The target was a bacterial DUF721 domain-containing protein.

Target sequence: MSWNSFKNLAKQKTYQSHTWRQAKDSLVIEHANKLLLQMLGDQAENKAQVIYFKNKILTIAVLSDEVLARLTEDKEVFIAAINEHWQQSLVTDLHFLS

Starting minibinder sequence: SPEEVIEELLELAKAGDEESLKKILESISKDEVDSLVFNLIEMVMSGNPSPEIKEVIKAARKYVTNPIIHRFIDEVESYQ

Predicted structure:
Amino acid sequence: MSWNSFKNLAKQKTYQSHTWRQAKDSLVIEHANKLLLQMLGDQAENKAQVIYFKNKILTIAVLSDEVLARLTEDKEVFIAAINEHWQQSLVTDLHFLS
Amino acid sequence: SPEEVIEELLELAKAGDEESLKKILESISKDEVDSLVFNLIEMVMSGNPSPEIKEVIKAARKYVTNPIIHRFIDEVESYQ
């Protein structure tokens, strides 16, 4: 392997790591929104949405006090279901915007 | 148990047992295939590639439904 080929491979791996990190965030958000609908049912549609994931914290926009109370009570179950699905400790906490 | 499935798939890939790989991949749900491939891609992106991982990913490709995961299958295959 030439020195230039090695340098190009190293740059690609670093770039792929950043892109993959962003893709993981999108996958976690996508699955978490599917899980919200499964856990809360159709009544929660348009009343809660995962909008952001950073630093292992999911940010959920919540438009209903009832949904907020339910998610607060079931917070640890929700986090555990996400982490069990992906088999990694990806999420440690929820942040609610209400 | 998902770690046990990954370990079994990697052992089967090392042994060249493509039929058993296929049977296991057909027997698990699409969400489980997506999660399994997610973890294999993570191993590669963390600097732990292997021929066995690439072989399992190749066999799992047609069972993956998530387009983001599919894109990264393409990326992993292009490096190896």

All structures here were computed, and every effect on binding is a prediction drawn from them, not a measurement.

## Round 1: Asn66

The first substitution put aspartate in place of the binder's Asn66, a loop residue that hydrogen-bonded to the target's Glu30. This form was predicted to grip the target far less tightly, and the starting design remained the parent. The binder docked differently, with Asp66 forming a salt bridge to the target's Lys13 and a hydrogen bond to its Tyr15. An amide can donate a hydrogen bond to glutamate, whereas a second carboxylate would repel it, which probably disfavored the original arrangement.

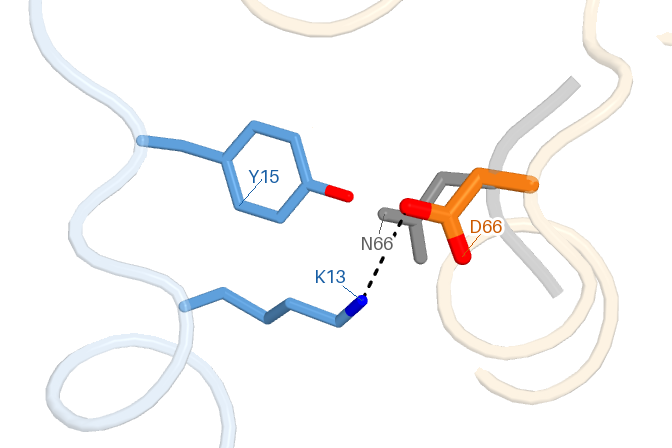
Aspartate (orange) in place of Asn66 (gray), with the target's Lys13 and Tyr15 (blue) and the old binder laid onto the new pose. In every panel, a dashed line is a polar contact in that particular model; the text counts only contacts that most of the models share.

## Round 2: Ser35, Phe38 and Met45

Helix 3 received alanine in place of Ser35, isoleucine in place of Phe38 and leucine in place of Met45. On the target, the serine had touched His85 and hydrogen-bonded to its backbone, the phenylalanine had lain against Trp20, Lys24, Leu27 and Trp86, and the methionine against Gln16 and Trp20. Predicted affinity sank below the parent's, and the variant was dropped.

The binder shifted. Ala35 met the target's His85 and Trp86, Ile38 missed its Lys24, and Leu45 traded its Gln16 for Tyr15. Helix 1 gained contacts near the target's N-terminus, while the binder's Asp31, Glu75 and Tyr79 lost some. Isoleucine may have filled the space between the tryptophans less well than a ring, though no single change could be blamed.

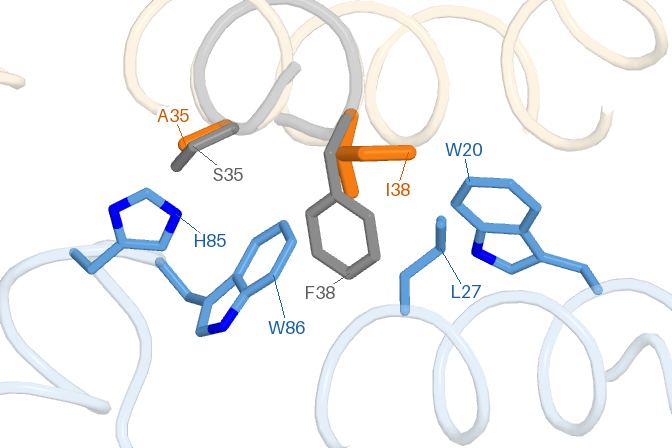
Isoleucine for Phe38 and alanine for Ser35, with the target's Trp20, Leu27, His85 and Trp86 and the old binder laid onto the new pose.

## Round 3: Pro2

Glycine was put in place of Pro2, which rested against the target's Gln87 from the start of helix 1. Modeled against the target, the variant showed a gain in affinity and became the parent. The backbone of Gly2 hydrogen-bonded to that glutamine, although the binder's Tyr79 loosened its contact with the target's Gln16. Removing the proline ring frees the backbone and supplies an amide hydrogen, either of which may have allowed the new bond.

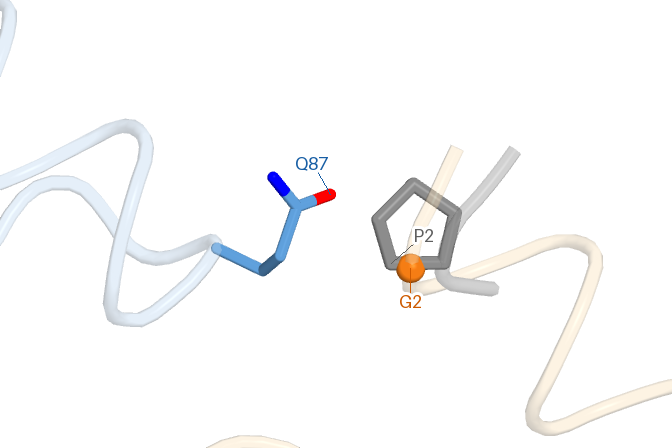
Glycine in place of Pro2, with the target's Gln87.

## Round 4: Ile68, Phe72 and Tyr79

Helix 5 received valine in place of Ile68, histidine in place of Phe72 and alanine in place of Tyr79. The isoleucine had touched the target's Ala23 and Leu27, the phenylalanine its Thr19, Trp20 and Ala23, and the tyrosine had grazed its Gln16. The variant was predicted to bind worse and was set aside.

Val68 and His72 kept the same partners, and Ala79 had none. The binder moved, however, and its Glu42 lost a hydrogen bond to the target's Trp20. A smaller side chain at 68 and a more polar one at 72 may have covered this largely nonpolar surface less well.

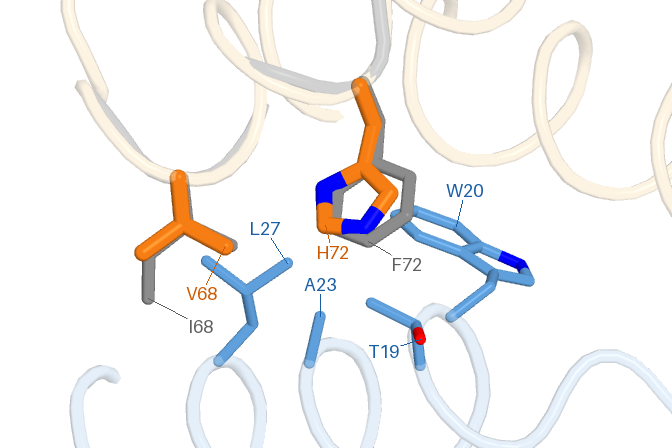
Histidine for Phe72 and valine for Ile68, with the target's Thr19, Trp20, Ala23 and Leu27 and the old binder laid onto the new pose.

## Round 5: Glu75

Glutamine was put in place of Glu75, a helix 5 residue with no lasting hold on the target in this parent. The glutamine form was predicted to grip less tightly and was not kept. Gln75 made no persistent contact either, so the contacts did not explain the loss.

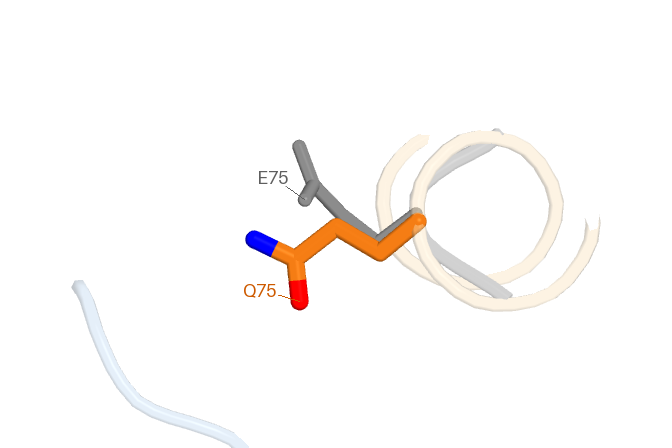
Glutamine in place of Glu75, with the old binder laid onto the new pose and no target residue close enough to draw.

## Round 6: Asn39, Arg71 and Tyr79

This round put glycine in place of Asn39, threonine in place of Arg71 and lysine in place of Tyr79. From helix 3, the asparagine had hydrogen-bonded to the target's Gln88 and the backbone of its Trp86. The arginine and tyrosine had only brushed the target's Thr19 and Gln16, respectively. Computed affinity fell far below the parent's, and the variant was discarded.

Gly39 and Thr71 lost touch with the target, Lys79 still brushed its Gln16, and the binder's Ser35 reached its Trp86. Position 39 was the likeliest cause, since glycine removed the amide's hydrogen bonds and also tends to destabilize helices, but it was not changed alone.

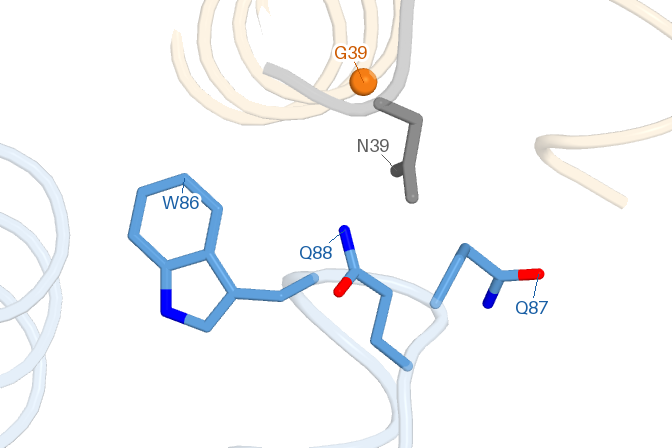
Glycine in place of Asn39, with the target's Trp86, Gln87 and Gln88.

## Round 7: Ile41

Leucine was put in place of Ile41, which leaned on the target's Trp20 from helix 3. The model showed essentially no change in affinity, and the parent stayed. Leu41 met the same tryptophan, and the binder's Tyr79 regained a hydrogen bond and close contact with the target's Gln16. Either nonpolar isomer apparently served against the indole ring.

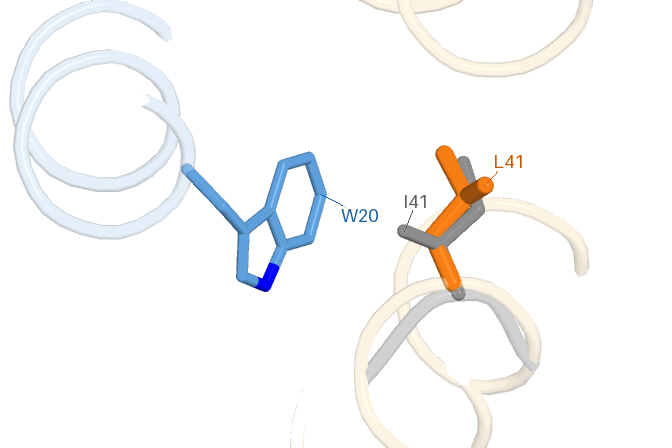
Leucine in place of Ile41, with the target's Trp20.

## Round 8: Glu42

Methionine was put in place of Glu42, a helix 3 residue that hydrogen-bonded to the target's Trp20 and lay along its Lys24, forming a salt bridge. The variant was predicted to bind far worse and was dropped. It could not be placed reliably on the target, so no new contacts could be read. Methionine has similar reach but no charge, which suggested that the carboxylate was what mattered.

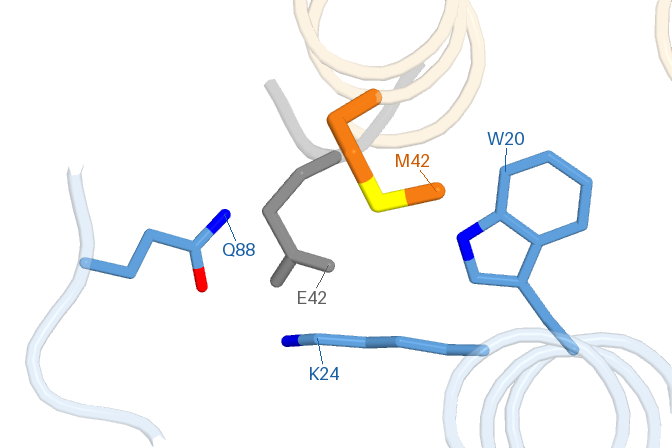
Methionine in place of Glu42, with the target's Trp20, Lys24 and Gln88.

## Round 9: Glu3

Serine was put in place of Glu3, which only skimmed the target's Gln87 from helix 1. This form was predicted to grip about as tightly as the parent, which was retained. Ser3 skimmed the same residue, and so marginal a contact probably depended little on length or charge.

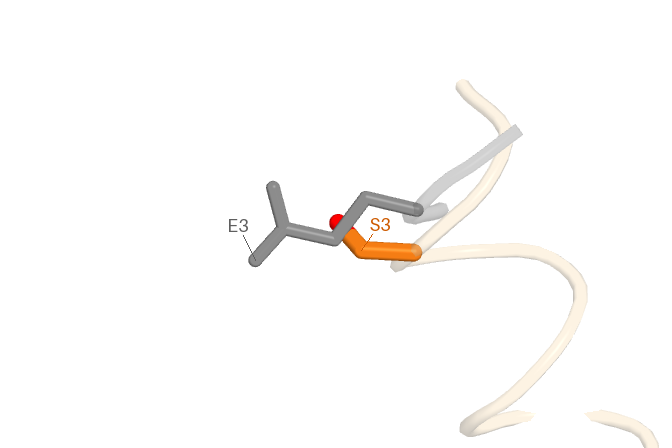
Serine in place of Glu3, with no target residue close enough to draw.

## Round 10: Met45

Threonine was put in place of Met45, which sat against the target's Trp20. Expected affinity dropped below the parent's, and the substitution was not kept. Thr45 still touched the tryptophan, but a short, polar, beta-branched side chain probably covered less of the ring and suited helix 3 less well.

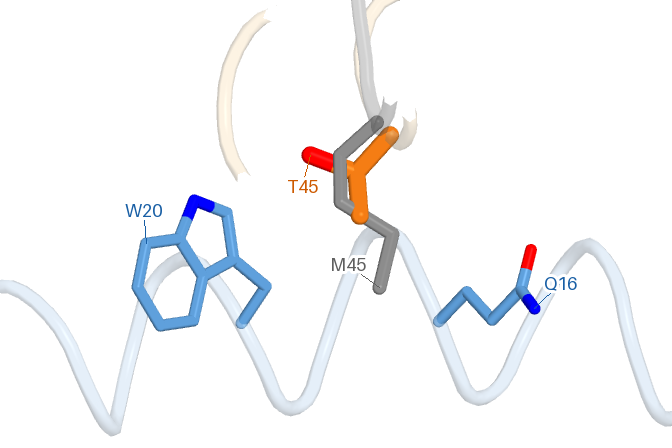
Threonine in place of Met45, with the target's Gln16 and Trp20.

## Round 11: Ser35

Alanine alone was put in place of Ser35, which touched the target's His85 and hydrogen-bonded to its backbone. The prediction was no real change in affinity, and the parent stood. Ala35 kept the contact without the hydrogen bond, so the hydroxyl appeared dispensable. This pointed to positions 38 and 45 as likelier sources of the loss in round 2.

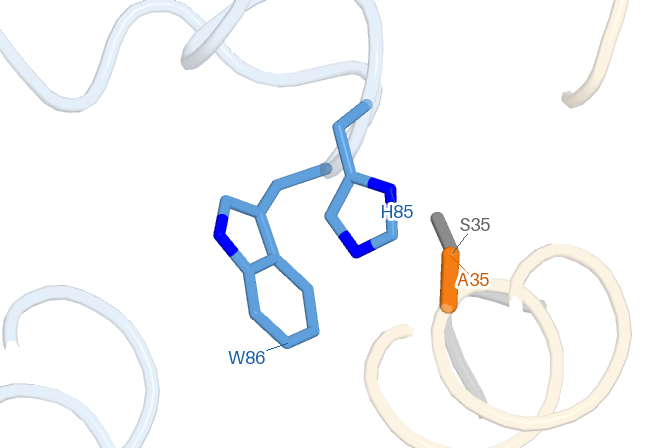
Alanine in place of Ser35, with the target's His85 and Trp86.

## Round 12: Asp31, Arg71 and Phe72

The binder received glutamate in place of Asp31 in helix 3, lysine in place of Arg71 and histidine in place of Phe72. The aspartate had touched the target's His85, the arginine had grazed its Thr19, and the phenylalanine had covered its Thr19, Trp20 and Ala23. Binding was predicted to be worse, and the variant was set aside.

Glu31 and His72 kept their partners, Lys71 had none, and the binder shifted. Both variants carrying His72 had now moved and lost ground, which suggested, without isolating it, a preference for a nonpolar ring there.

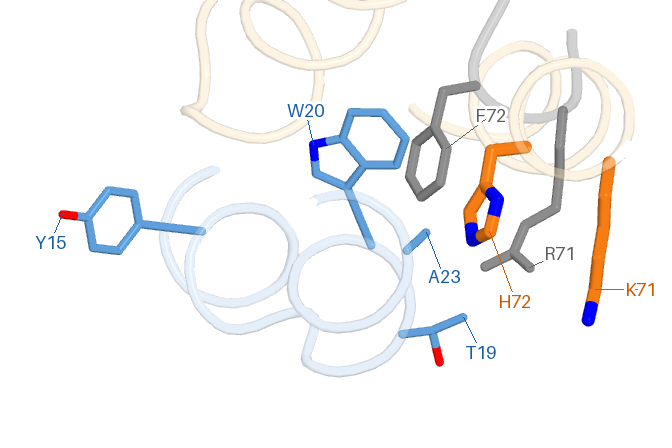
Histidine for Phe72 and lysine for Arg71, with the target's Tyr15, Thr19, Trp20 and Ala23.

## Round 13: Asp31, Ile68 and Glu75

This round put glutamate in place of Asp31, valine in place of Ile68 and glutamine in place of Glu75. The aspartate had met the target's His85 and the isoleucine its Ala23 and Leu27, while Glu75 had no regular partner. This form was predicted to hold the target less tightly and was not kept.

Glu31 only grazed the target's His85, and Val68 kept its Leu27 but lost Ala23. The binder's Gln75 brushed the target's Gln16, and Tyr79 settled against it. Valine's shorter reach may have contributed, but Gln75 had been unfavorable alone and might have accounted for the result.

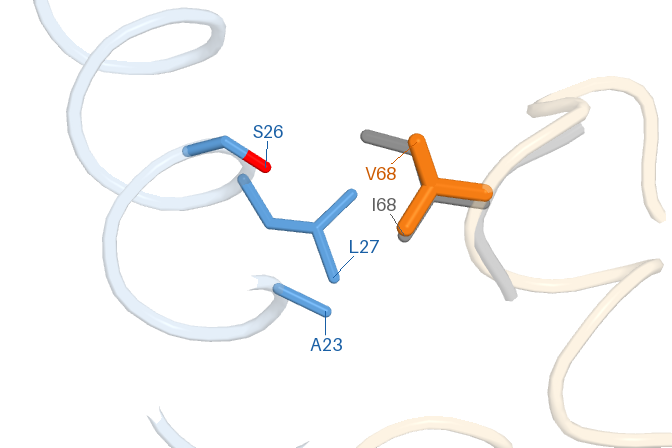
Valine in place of Ile68, with the target's Ala23, Ser26 and Leu27.

## Round 14: Glu42

Phenylalanine was put in place of Glu42, the partner of the target's Trp20 and Lys24. Predicted affinity sank far below the parent's, and the variant was discarded. As with methionine, no dependable bound arrangement emerged. An aromatic ring apparently could not make up for the lost hydrogen bond and salt bridge.

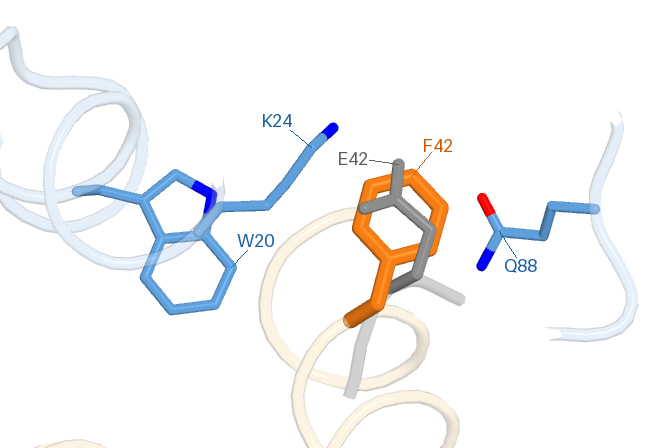
Phenylalanine in place of Glu42, with the target's Trp20, Lys24 and Gln88.

## Round 15: Glu32, Ser35 and Glu42

Helix 3 received glutamine in place of Glu32, alanine in place of Ser35 and aspartate in place of Glu42. Glu32 had no stable partner, Ser35 had bonded to the target's His85, and Glu42 to its Trp20 and Lys24. The variant showed a computed gain in affinity, and all three substitutions passed into the new parent.

Asp42 kept the hydrogen bond and salt bridge, lay against both Trp20 and Lys24 of the target, and added a hydrogen bond to its Gln88. Ala35 touched the target's His85 and Trp86, Gln32 stayed clear, and the binder's Asp31 lost its contact with His85. Since Ala35 alone had been neutral, the shorter carboxylate was a plausible source of the gain, though it was never isolated.

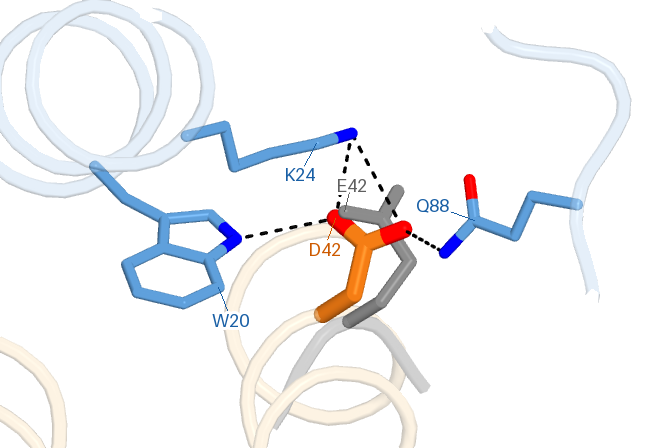
Aspartate in place of Glu42, with the target's Trp20, Lys24 and Gln88.

## Round 16: Phe38, Asn39 and Ile69

The binder received aspartate in place of Phe38, alanine in place of Asn39 and aspartate in place of Ile69 in helix 5. The phenylalanine had nestled among the target's Trp20, Lys24, Leu27, Trp86 and Leu90, the asparagine had bonded to its Trp86 and Gln88, and the isoleucine had touched its Leu27. The variant was predicted to bind far worse and was dropped.

No trustworthy complex was obtained. Burying charges against a hydrophobic patch while removing the amide's hydrogen bonds was probably costly, but the effects could not be separated.

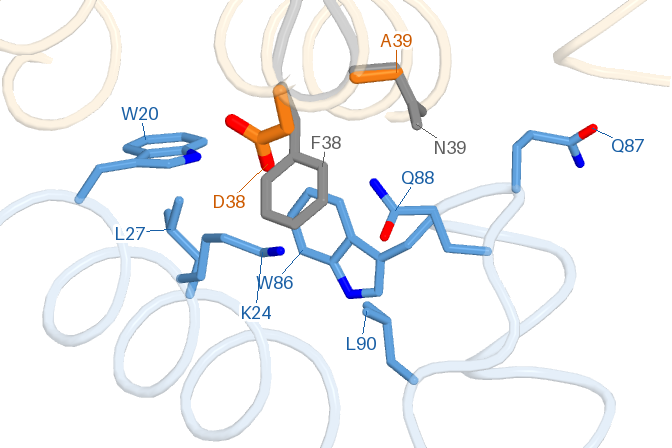
Aspartate for Phe38 and alanine for Asn39, laid onto the earlier design's pose, with the target's Trp20, Lys24, Leu27, Trp86, Gln87, Gln88 and Leu90.

## Round 17: Tyr79

Lysine was put in place of Tyr79, which in this parent lay against the target's Gln16 and hydrogen-bonded to it. The lysine form was predicted to grip about as tightly, and the parent was retained. Lys79 made no lasting contact, suggesting that this interaction at the end of helix 5 added little.

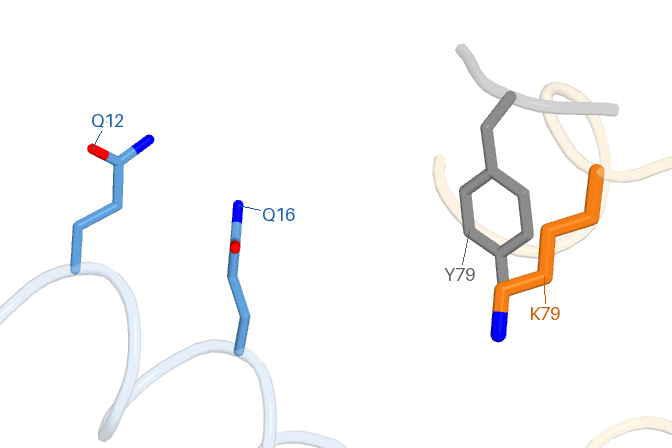
Lysine in place of Tyr79, with the target's Gln12 and Gln16.

## Round 18: Tyr79

Alanine was put in place of the same tyrosine, the partner of the target's Gln16. Predicted affinity stayed roughly level with the parent's, and the tyrosine remained. Ala79 also lost touch with the target. Position 79 thus seemed tolerant, and the losses in rounds 4 and 6 probably arose from the accompanying substitutions.

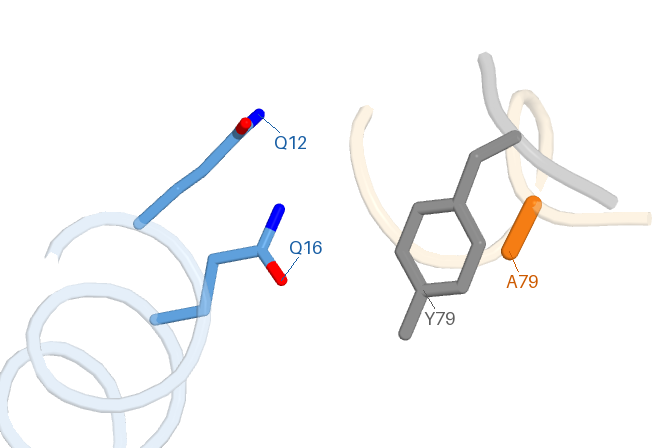
Alanine in place of Tyr79, with the target's Gln12 and Gln16.

## The final design

The best design was that of round 15, carrying Gly2, Gln32, Ala35 and Asp42. It was predicted to bind far better than the starting design, with a confidently modeled interface.

Final sequence: SGEEVIEELLELAKAGDEESLKKILESISKDQVDALVFNLIDMVMSGNPSPEIKEVIKAARKYVTNPIIHRFIDEVESYQ

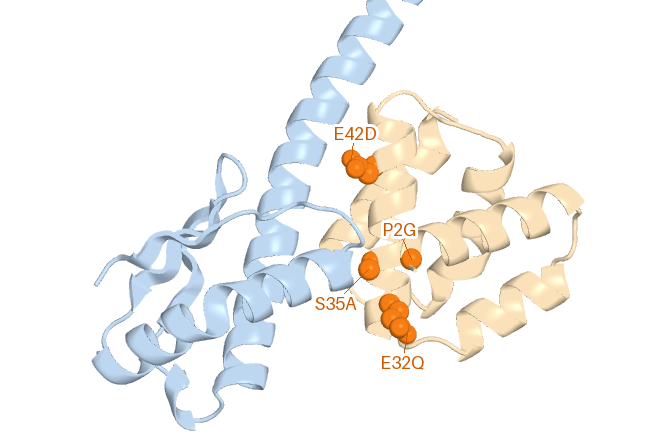
The final complex, with the target pale blue, the binder pale orange and side chains that differ from the start shown as orange spheres.

The predictions favored a binder whose helices 3 and 5 covered the target's Trp20, Ala23, Leu27 and Trp86 with sizable nonpolar side chains. These were phenylalanine at 38 and 72, isoleucine at 68 and 69, methionine at 45, and isoleucine or leucine at 41. Only positions 41 and 45 were tested singly, so the other preferences were less certain.

Around this core, the models favored a carboxylate at binder position 42 facing the target's Trp20 and Lys24, with aspartate also reaching its Gln88. They favored asparagine at 39 for the target's Trp86 backbone and Gln88, asparagine at 66 for its Glu30, and glycine at 2 beside its Gln87. Binder positions 3 and 79 tolerated change, and 35 accepted serine or alanine, whereas glutamate was preferred to glutamine at 75 for no visible reason. The changes to avoid, by these predictions, were a nonpolar residue at 42, an acid facing the target's Glu30, loss of the amide at 39, and smaller, polar or charged side chains in the hydrophobic core.